A glutamate stood out in the binding site on the target, a bacterial DUF1667 domain-containing protein, as a charged residue on a strand amid valines and isoleucines. A nanobody (VHH) was modelled against this site and varied by substitution, with each variant compared against the best so far, called the working design. All structures and binding effects were model predictions, and experiments might show something different.

Target sequence: MKKHEMICIVCPMSCHLEVDLDDQGQVLNVAGNACNRGDVYARKELTNPTRMLTSTVKILGAMYERLPVITSSDIPKGMMFEVMKALAHVEVVAPIKMNEVIIKNVCGLDVDIIASRSMERTH

Starting nanobody: EVQLVESGGRLVRTGGSLRLSCAASGFTSSIQTMGWFRQAPGKEREVVAAILVDSDTTWHADFVKGRFTISRDNAKNTVYLQMNSLKPEDTAVYYCAASQSRVLTIRGENYDYWGQGTQVTVSS

The predicted pose of the binder on its target:
């Protein structure tokens, strides 16, 4: 049995959590959470953490050279690098509307890359 | 599965004209962007032109601007590339490609489906 200490970041309370793990990395117990969200956070973070990803891609014909993008939902934290690599090679042409799909099912995930703002064609 | 079939590639003389066609079949409702790419021997594949399915918004690479025109026939799920004022440097295998992206994307990495290519050769 291993004990792991961490801080819950779900709310401003910043609960100090103690997590018991077995030798295979399975969560046995979570203590120190003030609400159930702290328990869920600890289990997910230690076994299968996910995050929203925000970034930019190159855009032509707009006032700015970079278009802000976001994932349509959380992605596995371990996939962040692969998604960033896919974004590095994206080049699109204005106009683009907010929420337009830039990449469908990025890196084989059931997650899209979408525009997080609109950009009009200026040239 | 989407299948793309190019046609129309052949030998033409410098200054000549040629029209390429690309017929899409299969599960084509997912296609939102189509484009033409080309690859000359020993060179990397490069985008020539792209078109949005819903709006007919087009984009053309600078090296073909004024000479090539991408267009589409919505009724036939077919995209065309009209090539005028052909030059020897236009000699390449031309590929049709399609993407599920709802925006004009100009990088090959963002295209999901590819045709087998059609050879265009421009003689001096």
């Amino acid at each position: 049995m291993k004990k792991h200490e961490m801080i819950c970041i779900v709310c401003p309370m910043s609960c100090h959590l103690e997590v018991d793990l077995d030798d295979q990395g399975q969560v046995l117990n979570v203590a120190g959470n003030a609400c159930n969200r702290g328990d869920v956070y600890a289990r997910k973070e230690l076994t299968n953490p996910t995050r929203m990803l925000t970034s930019t891609v190159k855009i032509l014909g707009a006032m700015y050279e970079r278009l802000p993008v976001i994932t349509s939902s959380d992605i596995p934290k371990g996939m962040m690098f692969e998604v960033m690599k896919a974004l590095a090679h994206v080049e699109v042409v204005a106009p683009i509307k907010m929420n337009e799909v830039i990449i469908k099912n990025v890196c084989g995930l059931d997650v899209d890359i979408i525009a997080s703002r609109s950009m009009e064609r200026t040239h | 599965e989407v299948q793309l079939v190019e046609s129309g590639g052949r030998l033409v003389r410098t200054g000549g004209s040629l029209r390429l066609s690309c017929a899409a079949s299969g599960f084509t409702s997912s296609i939102q962007t189509m484009g033409w790419f080309r690859q000359a021997p020993g060179k990397e594949r490069e985008v020539v032109a792209a078109i949005l399915v819903d709006s007919d918004t087009t984009w053309h690479a600078d090296f073909v601007k004024g000479r090539f025109t991408i267009s589409r026939d919505n009724a036939k799920n077919t995209v065309y590339l009209q090539m005028n004022s052909l030059k020897p440097e236009d000699t390449a295998v031309y590929y049709c490609a399609a993407s599920q992206s709802r925006v004009l994307t100009i990088r090959g990495e963002n295209y999901d489906y590819w045709g087998q290519g059609t050879q265009v050769t421009v003689s001096s």

Residues were numbered sequentially along each chain, not by an antibody scheme. The starting nanobody engaged the target mainly through CDR3, where V103, L104, I106 and R107 lay along the strand bearing the glutamate, E91, and the surface around it. From CDR2, binder W59 rested against target V93.

The first variant carried T105G, at a CDR3 threonine that only grazed target E91 and V92. The substitution was predicted to weaken binding greatly. No reliable pose was obtained. Since the threonine made so little contact, the loss may have reflected the flexibility that glycine adds to a backbone.

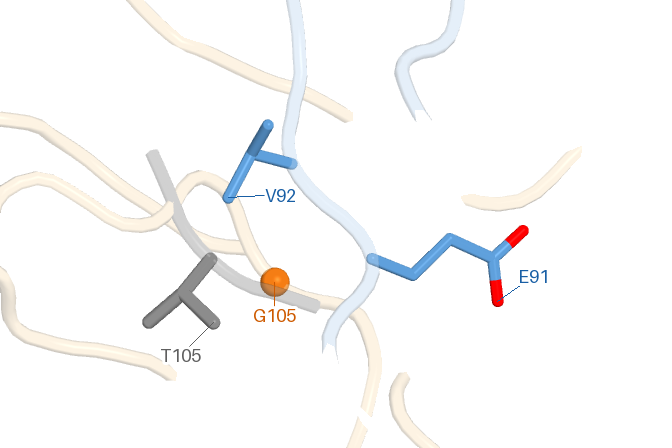
T105G laid onto the earlier pose near target E91 and V92, with the old side chain gray, the new one orange and target residues blue. Each close-up shows one of several predicted models, with close polar atoms joined by dashes; the discussion ignores those that don't recur across predictions.

L104E replaced a CDR3 leucine that lay against target V93 and shared a backbone hydrogen bond with it. Predicted affinity was much lower, and the nanobody could not be placed with confidence. A carboxylate is costly to remove from water, and a valine neighbor probably offered nothing in return.

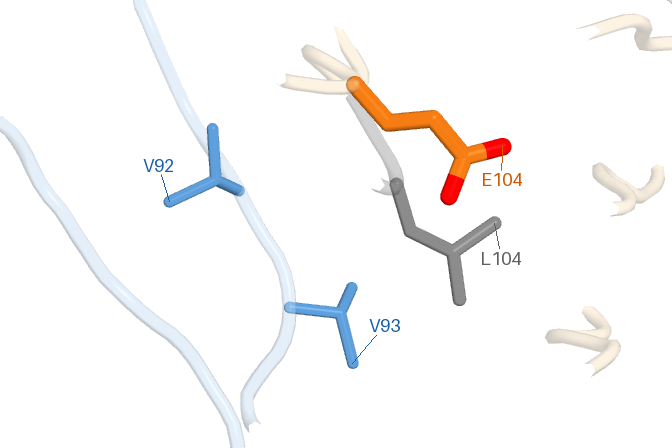
L104E laid onto the earlier pose, beside target V92 and V93.

I106D altered the CDR3 isoleucine that contacted target L60 and E91 and formed a main-chain hydrogen bond with E91. The calculation disfavored this variant. Its pose was uncertain, but aspartate would plausibly have given up nonpolar contact with L60 while bringing a like charge close to E91.

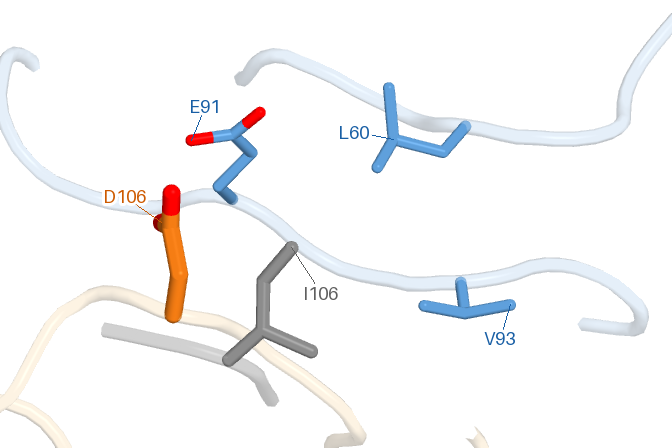
I106D superimposed on the earlier pose, with target L60, E91 and V93.

S101Y put an aromatic ring in place of a CDR3 serine in marginal contact with target V101 and I102. The change was expected to reduce affinity. No dependable complex emerged, so crowding by the larger side chain remained only a possible explanation.

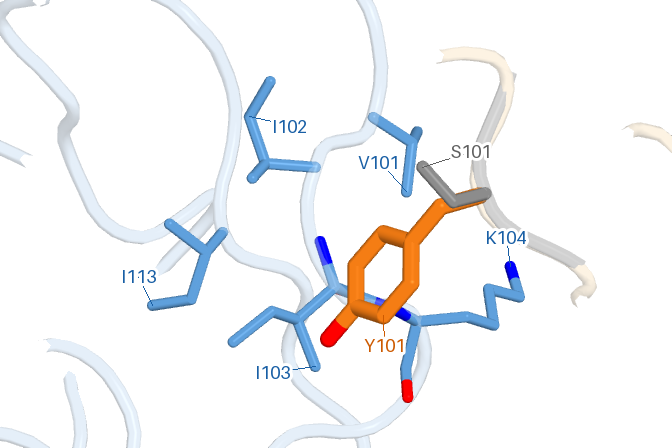
S101Y laid onto the earlier pose, near target V101, I102, I103 and K104.

L104I exchanged the leucine on target V93 for its isomer. This was predicted to strengthen binding substantially, and the variant became the working design. Isoleucine kept both the packing and the backbone hydrogen bond with V93, while binder R102 gained contact with target V101 and binder N110 with target V90. Beta-branched residues favor an extended backbone, so isoleucine may have steadied the pairing with the target strand and helped seat the rest of CDR3.

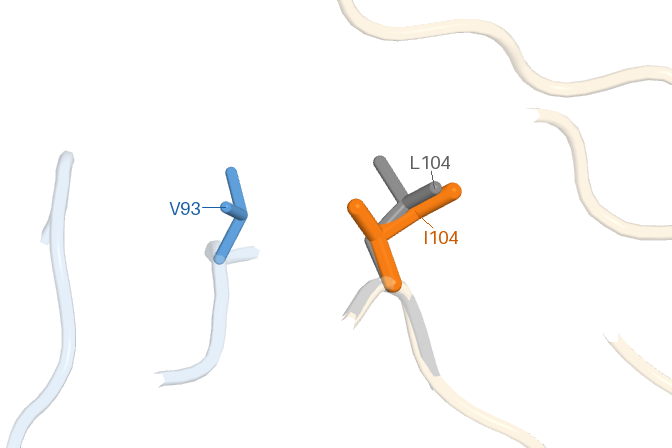
L104I beside target V93.

N110Y was made at a CDR3 asparagine that now touched target V90 and hydrogen-bonded to the backbone of target H89. Predicted affinity was lower. Tyrosine packed against target V90 and I103 but lacked the bond to H89. Binder T58, I106 and R107 gained contacts, whereas binder S101 and R102 lost hydrogen bonds to the target backbone across V101 and I102. Accommodating the ring may have loosened that earlier part of CDR3.

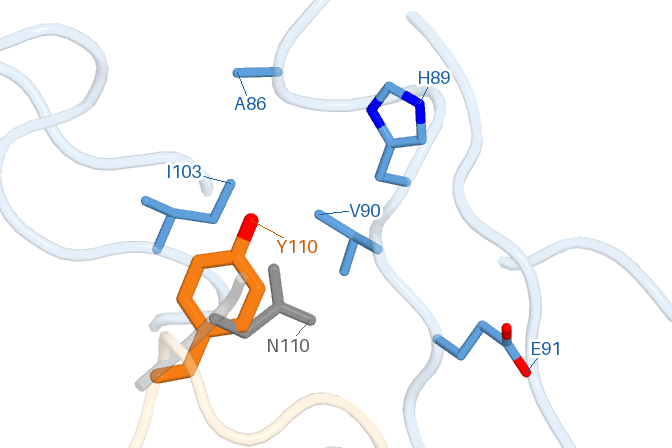
N110Y among target H89, V90, E91 and I103.

V103W/I106Y enlarged two CDR3 residues: the valine nestled among target V92, I96, E100 and I102, and the isoleucine against target L60 and E91. The pair was predicted to be severely damaging and gave no trustworthy pose. The rings may have been too bulky to let the backbones meet, although the effect could not be assigned to either substitution.

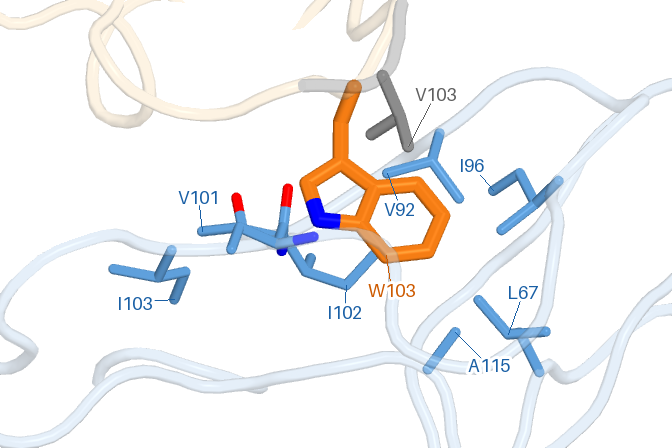
V103W laid onto the earlier pose, with target V92, I96, V101 and I102.

T57P/R107K combined a change in CDR2, where the threonine had no persistent target contact, with one in CDR3, where the arginine leaned on target E91. The calculation favored the pair, and both substitutions were carried forward. Proline likewise made no lasting contact, and lysine stayed against E91, preserving a positive charge beside the acid. The contacts did not explain the gain or show which substitution produced it.

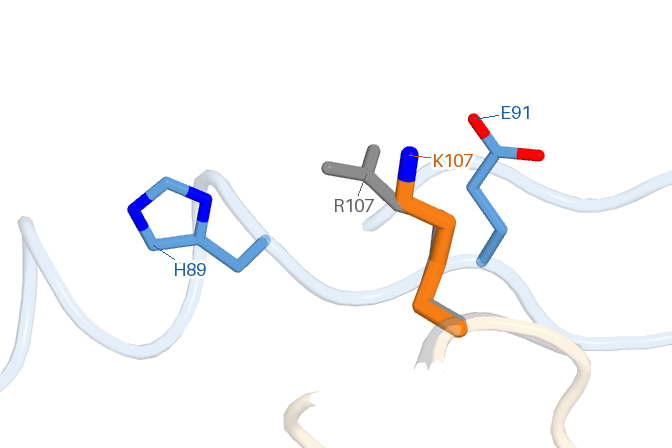
R107K next to target H89 and E91.

R102P replaced a CDR3 arginine that packed against target V101 and was hydrogen-bonded to it, backbone to backbone. Binding was predicted to be much weaker. Proline still touched V101, but the hydrogen bond disappeared, as did a contact between binder Q100 and target K104. Proline has no amide hydrogen and restricts the main chain, either of which could have disturbed the pairing.

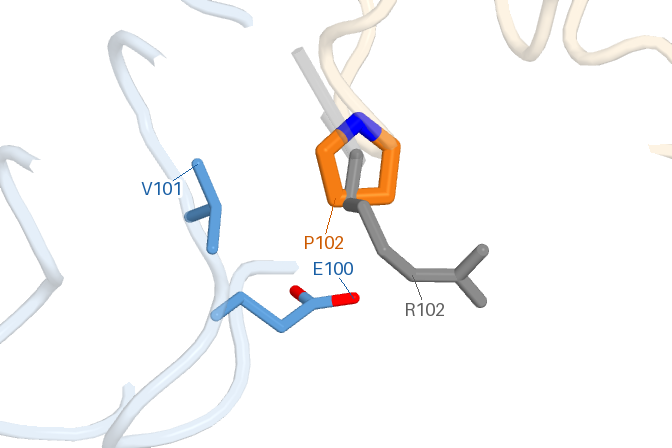
R102P with target E100 and V101.

T105F changed the threonine that, in the working design, formed a hydrogen bond to the backbone of target E91. The substitution was expected to enhance affinity and was retained. Phenylalanine lay against target V90, V92, I102 and I103, and burial of this nonpolar patch probably outweighed the lost bond. Elsewhere, binder K107 formed a salt bridge with target E91, binder I106 reached target V93, and the backbone of binder T58 bonded to target R121. In exchange, binder S101 and R102 lost their hydrogen bonds to target V101, and binder Q100 left target K104.

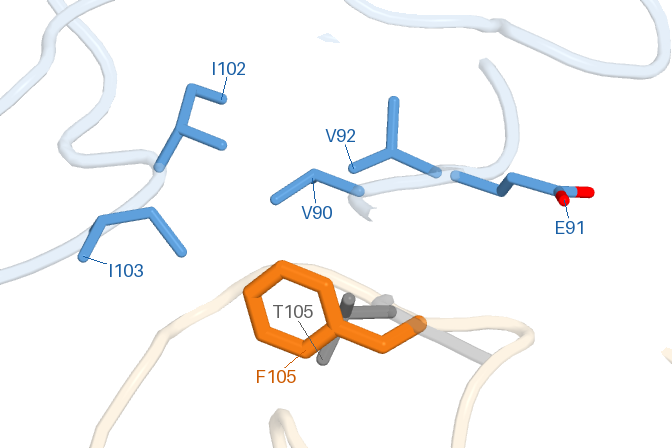
T105F with target V90, E91, V92, I102 and I103.

F105G then removed the ring that covered target V90, V92, I102 and I103. Predicted affinity fell sharply. Glycine merely brushed target E91 and V92, and a restored hydrogen bond from binder S101 to target V101 did not compensate. Lost nonpolar burial was the likely cause, perhaps compounded by flexibility, since glycine had also fared poorly against threonine.

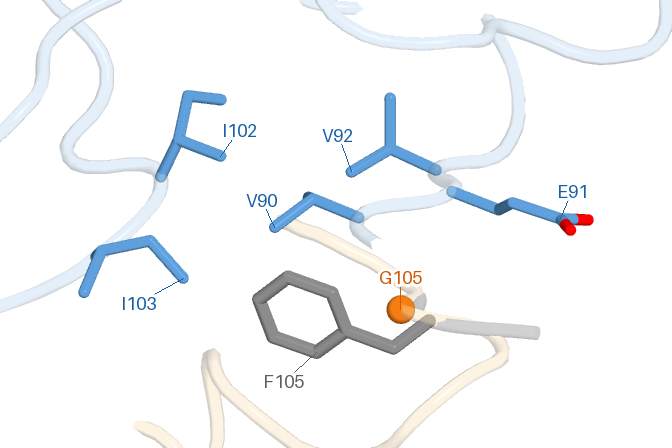
F105G with target V90, E91, V92, I102 and I103.

I104W introduced the largest side chain at the isoleucine paired with target V93. The variant was strongly disfavored by the calculation, and its placement on the target was unresolved. Hydrophobicity alone was apparently insufficient here, and the indole may not have fitted alongside the paired backbones.

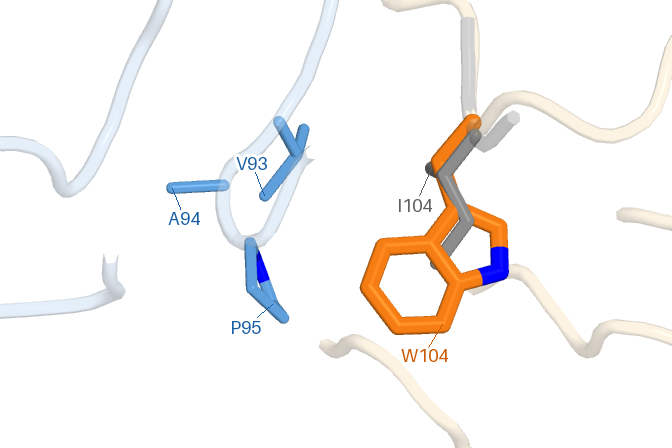
I104W superimposed on the earlier pose, near target V93, A94 and P95.

I104L returned the same isoleucine, still against target V93, to the starting leucine. This was predicted to weaken binding. Leucine made the same backbone hydrogen bond and packed on the same residue, so the contacts did not distinguish the isomers. The result agreed with the earlier comparison and with an inferred preference for beta branching.

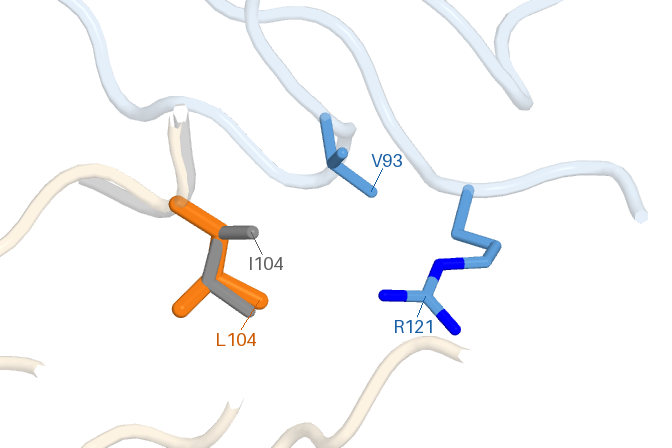
I104L with target V93 and R121.

V103I added a carbon to the valine that sat among target V92, I96 and I102. It was predicted to be tolerated, with essentially unchanged affinity, and the working design kept valine. Isoleucine preserved those contacts and also reached target E100, suggesting room for a slightly larger aliphatic group but little benefit from it.

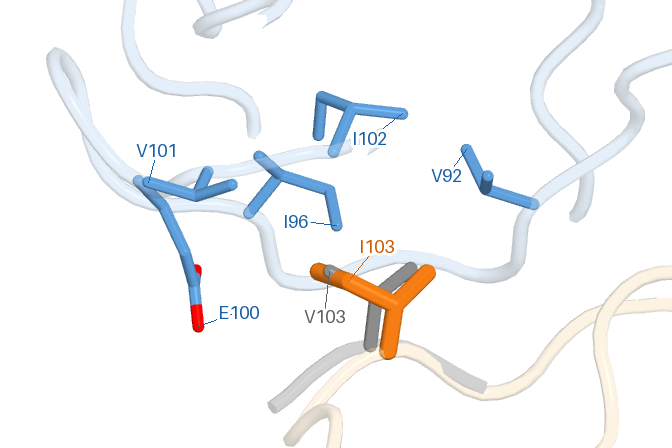
V103I among target V92, I96, E100 and I102.

I104H/I106H replaced both isoleucines that paired with the target strand, the former touching target V93 and the latter target L60, E91 and V93. The variant was expected to reduce affinity greatly. No credible pose was found. Polar, flat imidazoles were probably poor substitutes for branched hydrocarbon on this surface, though their separate effects were not resolved.

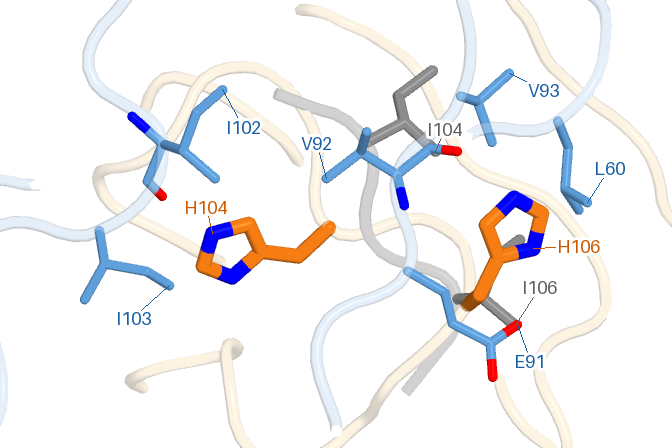
I104H/I106H laid onto the earlier pose, with target L60, E91, V92 and V93.

R102L/N110S altered two CDR3 residues that by now made only glancing contact, the arginine with target E100 and the asparagine with target H89, V90 and I103. Predicted affinity was far lower. The nanobody adopted a different pose, with binder L102 against target V10 and Y41, and binder S110 touching target E45 and forming a backbone hydrogen bond to target R51. One or both original residues may have helped maintain the loop shape suited to the original site.

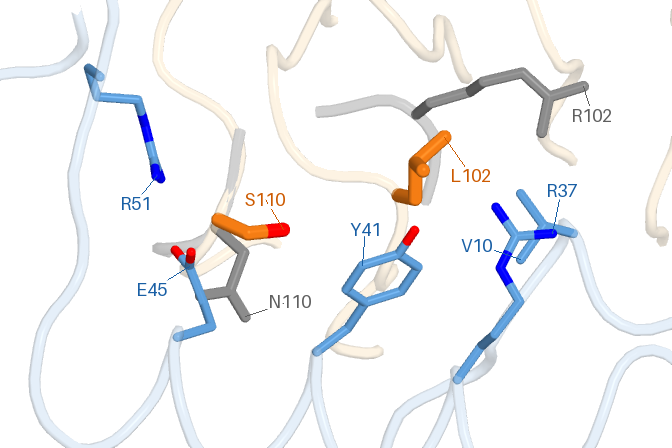
R102L/N110S with the earlier binder laid onto the new pose, near target V10, Y41, E45 and R51.

I106N placed a neutral amide where isoleucine contacted target L60, E91 and V93. It was predicted to be highly damaging. Asparagine kept the contacts with L60 and E91, including the backbone bond, and added a hydrogen bond to E91, but no longer reached V93. Binder W59 and V103 gained contact with target R121 and E100, respectively. Together with the aspartate variant, this suggested that nonpolar packing mattered more here than additional hydrogen bonding.

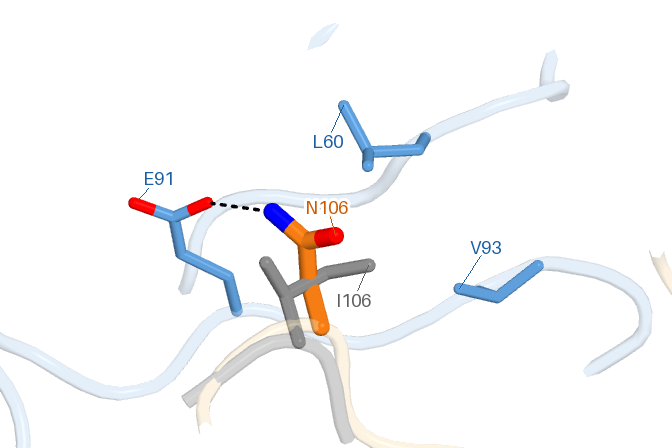
I106N beside target L60, E91 and V93.

N110I made a hydrophobic residue of the asparagine that skimmed target H89, V90 and I103. The calculation disfavored it by a wide margin. Isoleucine made only faint contact with V90, and although binder V103 gained target E100, binder F105 lost target I103. The substitution may have disturbed the seating of the phenylalanine, but these modest shifts did not fully explain so large an effect.

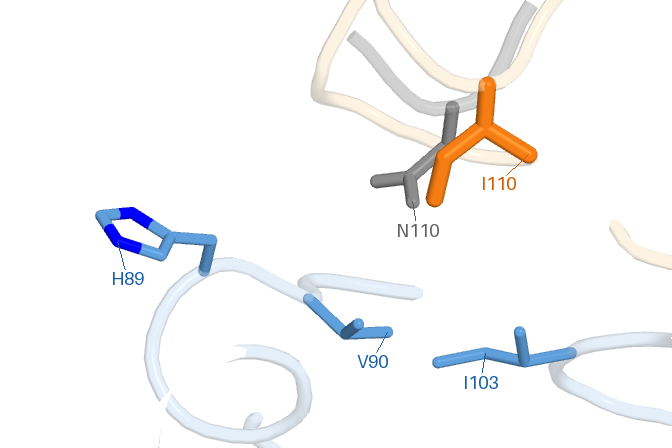
N110I near target H89, V90 and I103.

The best design overall was T57P/L104I/T105F/R107K. Its predicted affinity was much higher than that of the starting nanobody, and its interface was modelled with confidence.

Final nanobody: EVQLVESGGRLVRTGGSLRLSCAASGFTSSIQTMGWFRQAPGKEREVVAAILVDSDPTWHADFVKGRFTISRDNAKNTVYLQMNSLKPEDTAVYYCAASQSRVIFIKGENYDYWGQGTQVTVSS

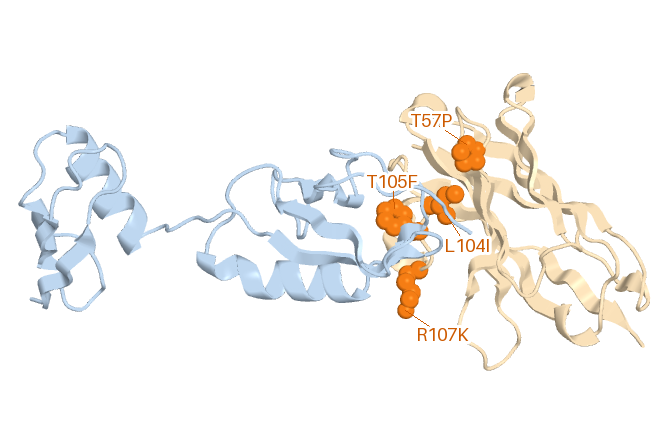
The final complex, with the target pale blue, the binder pale orange and side chains that differ from the start as orange spheres.

Taken together, the predictions favored a binder whose CDR3 residues 103 to 107 ran along the target strand, making backbone hydrogen bonds to E91 and V93 and covering the nonpolar surface around them. Binder position 103 suited valine or isoleucine against target V92, I96 and I102. Positions 104 and 106 did best with isoleucine, the former on target V93 and the latter extending to L60 and E91. Position 105 was the place for an aromatic ring, with phenylalanine spanning target V90, V92, I102 and I103. Lysine at 107 supplied a countercharge to target E91, although its predicted advantage was seen only together with proline at 57. CDR2 lent support through W59 on target V93 and the T58 backbone at target R121.

The predictions disfavored charged or polar residues at binder positions 104 and 106, glycine at 105 and proline at 102. They also disfavored large aromatics at 101, at 104, and at 103 and 106 together. Light contact did not mean that a position was free to vary: every variant that replaced binder R102 or N110 had lower predicted affinity, so the calculations favored keeping both.